# Designing a minibinder against IstB

The target is the bacterial IS21-like element helper ATPase IstB.

Target sequence: MNTLKSRLRNFKLSGIFNSLEERLSYAKEKSLSYVELLELLMEDEYINRNNNSFKKRYARAKFPAHKTFEDFDLTFQPSIDKRVINDCLTCNFIREKKNIVFIGNPGTGKTHLSIAISLKALMKGFKVLFTPVSEMLQALNAAKADNSYYQKIDYYLTPDLLILDELGFKKLPGYSADDFFEIISKRYEKGSLIVTTNKAFEQWGDIFADNVLAAAILDRIVHYSNVIAIKGPSYRAKDIKKHVK

Starting binder: MLRFDSLREAIDYVEAHDVDPDVLLSIRNPYGNIFQLEPESLRRYMDAVDPDDPDPHVQLARKMLLLR

Every structure and binding outcome here is a computer prediction, not a measurement.

## Mutant 1

Q: Would Q36→F bind weaker or stronger than the starting binder, our first incumbent?

A: Far weaker, the prediction says. Binder Q36 pairs backbones with target V227, touches I228 and hydrogen-bonds to the A229 backbone. With phenylalanine, no reliable binding arrangement emerges, perhaps because the ring crowds the paired strands.

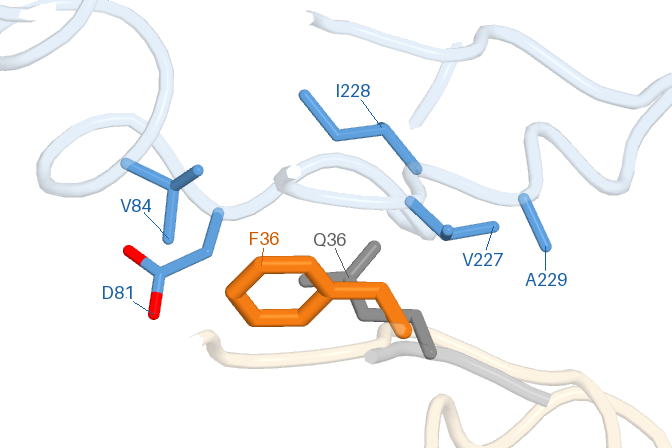
Q36→F near target V227, I228 and A229, with the old side chain gray, the new one orange and target residues blue. Dashes in these pictures mark polar contacts in a single prediction; the text follows the consensus of the predictions, so the two can differ.

## Mutant 2

Q: Is I34→Y + R44→E + M64→N likely to harm binding?

A: Yes, severe harm is predicted, with no dependable placement. In the incumbent, I34 rests against target V84, R44 forms a salt bridge with target E202, and M64 covers target F201 and V222. Crowding, charge repulsion and lost hydrophobic contact could each contribute.

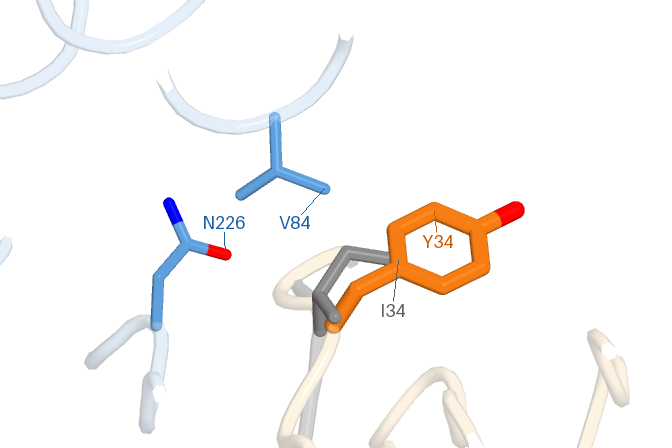
I34→Y overlaid on the incumbent's pose, beside target V84 and N226.

## Mutant 3

Q: How does F35→L fare against the target, compared with the incumbent?

A: About equally, as modelled, so the incumbent stays. Leucine keeps the contact with target V227 but loses F201, while binder N33 and Q36 pick up target N226 and A229, respectively. A smaller hydrophobic side chain seems adequate here.

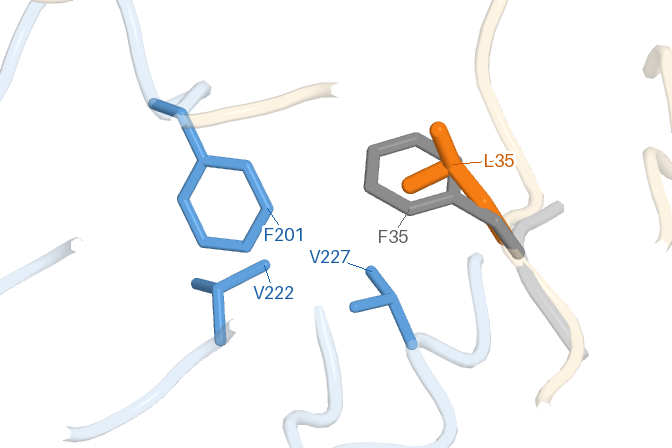
F35→L with target F201, V222 and V227.

## Mutant 4

Q: Would Q36→G bind weaker than the incumbent, or stronger?

A: Weaker, by prediction, and its placement is uncertain. Glycine could still make backbone hydrogen bonds, but it is flexible and has no side chain to lay against target I228. Glutamine may support this strand without phenylalanine's bulk.

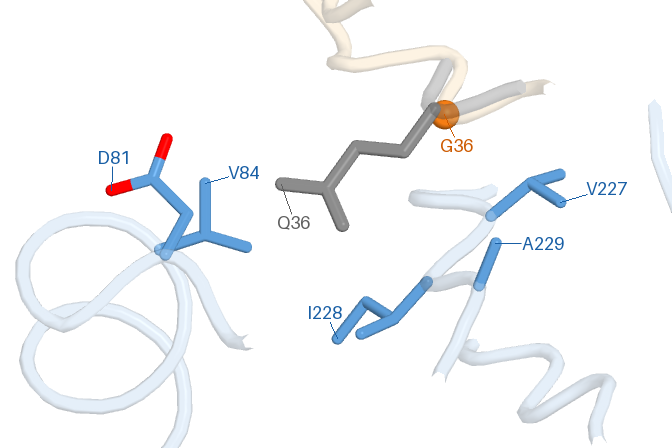
Q36→G beside target V227, I228 and A229.

## Mutant 5

Q: Is Y45→P likely to hurt binding?

A: Yes, a large loss is expected. Binder Y45 leans on target E202 and hydrogen-bonds to it, whereas the mutant finds no convincing fit. Proline removes the ring and hydroxyl and may also distort the binder's second helix.

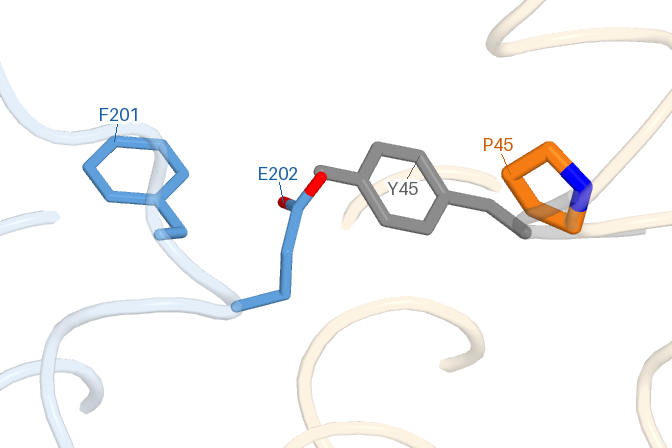
Y45→P near target F201 and E202.

## Mutant 6

Q: How does H57→N compare with the incumbent?

A: It fares better in the prediction and becomes the incumbent. H57, in the binder's third helix, simply touches target E202. Asparagine keeps that contact and adds hydrogen bonds to target D206 and the backbones of E202 and G205. Its compact amide seems to suit this polar patch.

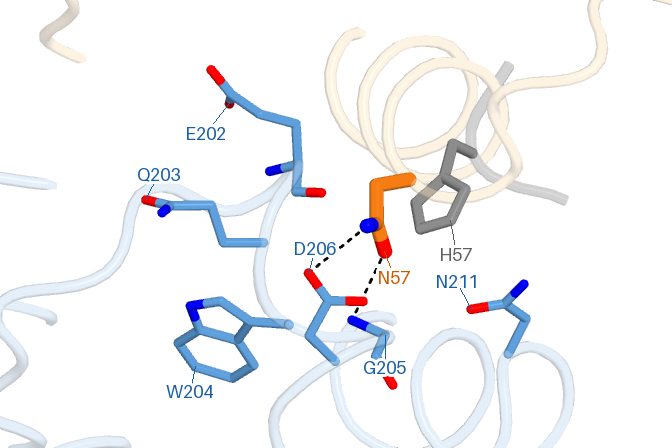
H57→N among target E202, G205 and D206.

## Mutant 7

Q: Would M1→A + E38→D + Y45→H weaken or strengthen binding?

A: Predicted binding is far weaker, with no trustworthy pose. In the incumbent, M1 touches target D81, E38 pairs with target K231, and Y45 bonds to target E202. All the replacements are shorter and may fall out of reach, though none is tested alone.

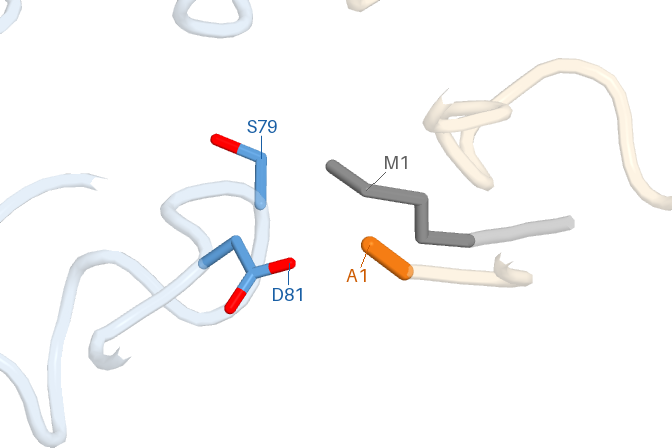
M1→A near target S79 and D81.

## Mutant 8

Q: Is L24→T + F35→E + Y45→R likely to be harmful?

A: Yes, predicted binding drops steeply, and the new contacts are unresolved. Binder L24 ordinarily lies against target A229 and K231, and binder F35 against target F201 and V227. A charge on that second, greasy patch is plausibly costly, but so is losing binder Y45.

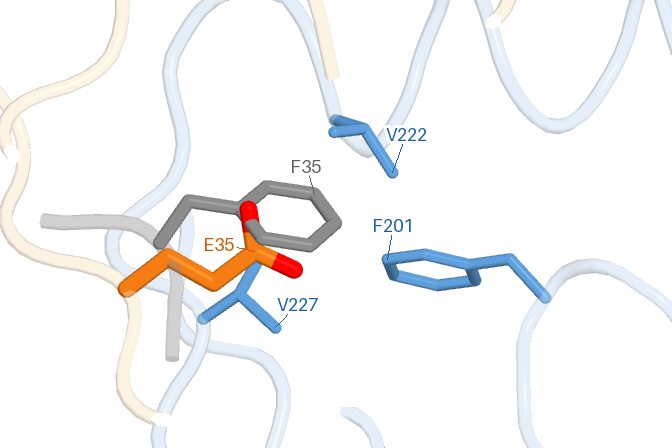
F35→E overlaid on the incumbent's pose, with target F201, V222 and V227.

## Mutant 9

Q: How does Y31→N + E38→R + Y45→S fare beside the incumbent?

A: Far worse, as computed, without a clear docking position. The binder gives up the rings that meet target H223 and E202, and its acidic partner for target K231 turns positive. These effects cannot be separated.

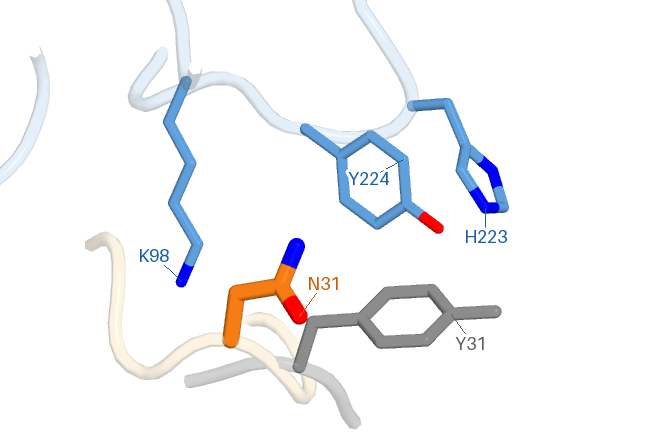
Y31→N overlaid on the incumbent's pose, near target K98, H223 and Y224.

## Mutant 10

Q: Would R3→K + F35→V + E38→G bind weaker or stronger?

A: Far weaker is the prediction, with no settled arrangement. Lysine retains the charge that binder R3 offers target D81, though with different geometry. Valine may be too short for target F201, and glycine cannot form a salt bridge with target K231.

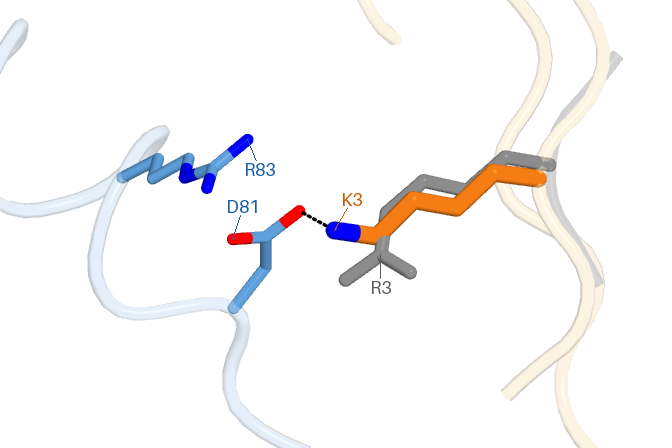
R3→K beside target D81 and R83.

## Mutant 11

Q: Is M1→E likely to harm binding?

A: Yes, the modelled loss is large, and the binder cannot be placed reliably. Its M1 sits against target D81, so glutamate may bring like charges together. Losing methionine's packing could also matter, as it might in mutant 7.

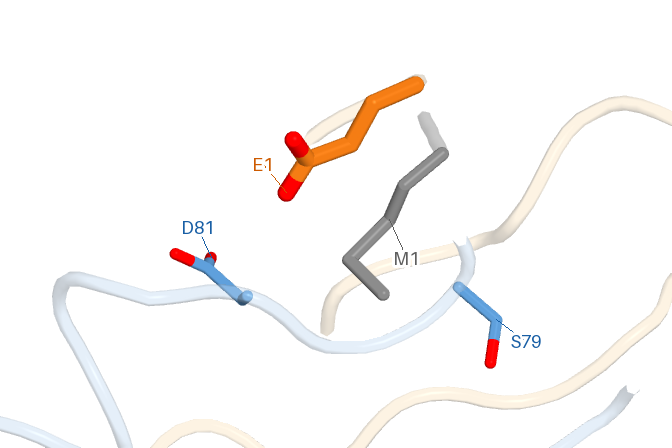
M1→E overlaid on the incumbent's pose, near target S79 and D81.

## Mutant 12

Q: How does Q36→Y + E38→Q + A61→P compare with the incumbent?

A: It is predicted to fare far worse, yielding no credible complex. A ring again enters the strand beside target V227, the charge facing target K231 disappears, and proline lands in a binder helix near target E202. Any of these could be responsible.

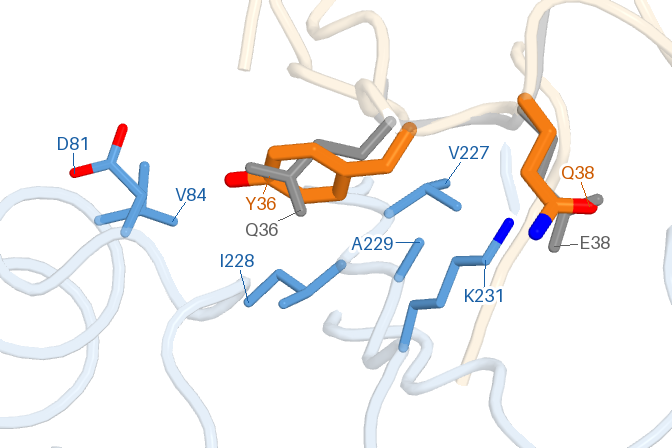
Q36→Y + E38→Q overlaid on the incumbent's pose, along target V227, I228, A229 and K231.

## Mutant 13

Q: Would S26→Q + I34→V + P56→W bind weaker or stronger?

A: Far stronger, by prediction, making this the incumbent. Binder S26 has no steady partner, but the longer Q26 hydrogen-bonds to target D81. Binder V34 preserves the strand pairing and adds packing against target N226. Binder P56 touches target N211, whereas W56 makes no lasting contact.

The pose also shifts. Binder Y31 moves from target H223 to K98 and Y224, binder D55 bonds to target H223, and binder R44 loses its bridge to target E202. The gain may owe something to this repositioning, and no single swap can claim it.

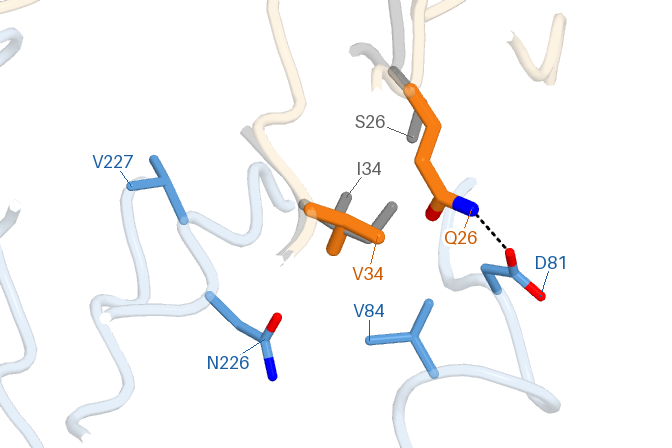
I34→V + S26→Q with target D81, V84, N226 and V227.

## Mutant 14

Q: Is D22→N + Q26→Y + A61→N likely to hurt binding?

A: Yes, a large loss is computed. Binder N22 only grazes target K231, where D22 forms a salt bridge. Binder Y26 finds contacts with target S79, D81 and V84. Binder N61 keeps alanine's neighbors, target F201, L218 and V222, but burying an amide among them may be expensive. That cost or the lost bridge could outweigh the added contacts.

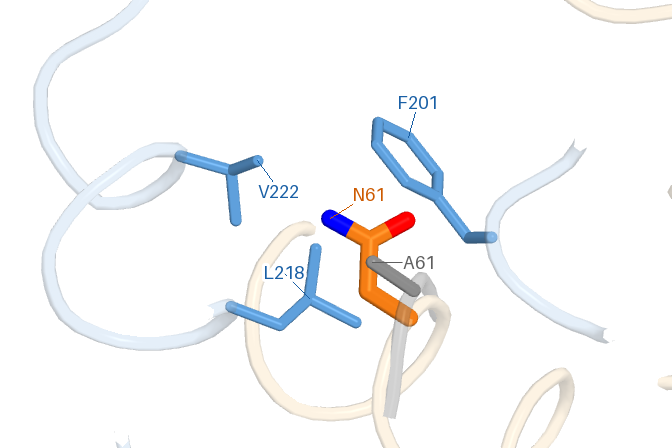
A61→N against target F201, L218 and V222.

## Mutant 15

Q: How does R3→G + L24→R + L65→G fare against the target?

A: Far worse than the incumbent, as modelled. Binder G3 lacks the bridge to target D81, and binder R24 brings positive charge near target K231. Binder L65 nestles among target W204, N211, A214 and L218, while glycine scarcely reaches the surface. Both charge pairing and packing probably suffer.

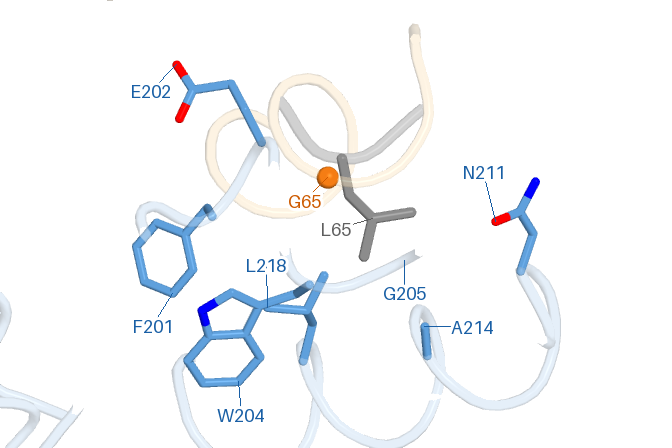
L65→G near target W204, N211, A214 and L218.

## Mutant 16

Q: Would V34→I + E38→P + N57→Q bind weaker or stronger?

A: Probably neither; predicted binding is roughly equal, and the incumbent stays. Binder I34 matches valine's contacts. Since the shift, binder N57 bonds to the backbones of target V222 and H223; glutamine reaches V222 and S225. Binder P38 loses the bridge to target K231, which appears dispensable in this setting.

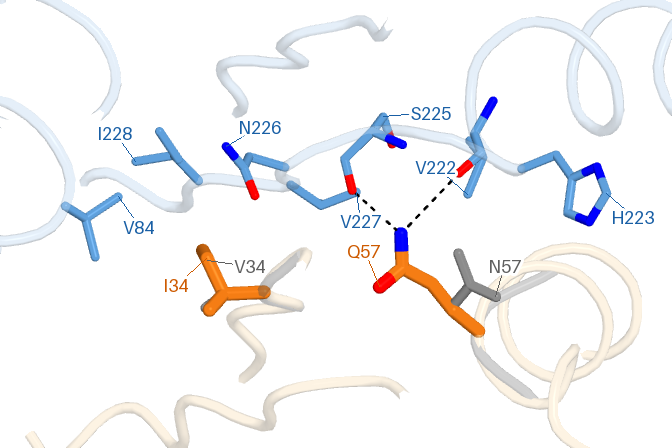
V34→I + N57→Q with target V84, V222, S225 and N226.

## Mutant 17

Q: Is A48→D + N57→M + K63→I likely to be harmful?

A: No, it is predicted to be about neutral, and it is not carried forward. Binder positions 48 and 63 have no steady target partner before or after. Binder M57 trades hydrogen bonds for hydrophobic contact with target V222, apparently an even exchange.

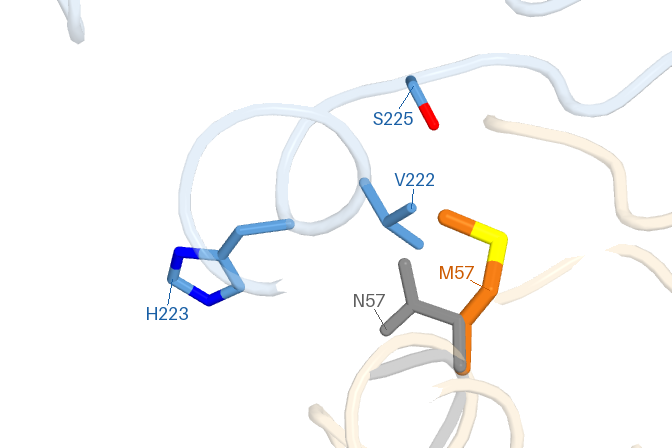
N57→M near target V222, H223 and S225.

## What IstB wants from a binder

The best design is mutant 13, carrying S26→Q + I34→V + P56→W + H57→N, and it is predicted to bind far better than the start.

Final sequence: MLRFDSLREAIDYVEAHDVDPDVLLQIRNPYGNVFQLEPESLRRYMDAVDPDDPDWNVQLARKMLLLR

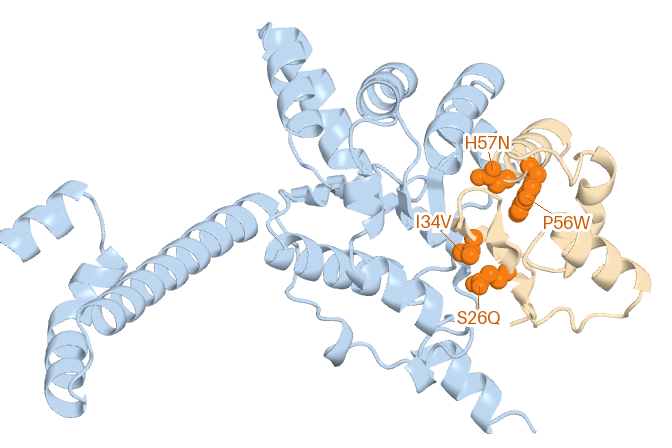
The final complex, with the target pale blue, the binder pale orange and side chains that differ from the start as orange spheres.

The predictions favor a binder strand paired with target N226 to A229, with valine or isoleucine at binder position 34, phenylalanine at 35 (leucine also serves in the starting design) and glutamine at 36. Alongside it, they favor nonpolar binder A61 and L65 against the target surface formed by F201, W204, L218 and V222.

Around this core, they favor complementary polar groups: binder R3 and Q26 for target D81, binder D22 for target K231, and binder Y45 for target E202. Much of this evidence comes from combined swaps. In the final pose, binder positions 38 and 57 appear tolerant.

The clearest things to avoid in the binder are phenylalanine or glycine at 36, proline at 45 and glutamate at 1. Less directly, the predictions argue against charged or polar side chains at 35 and 61, and against stripping the side chain from 65.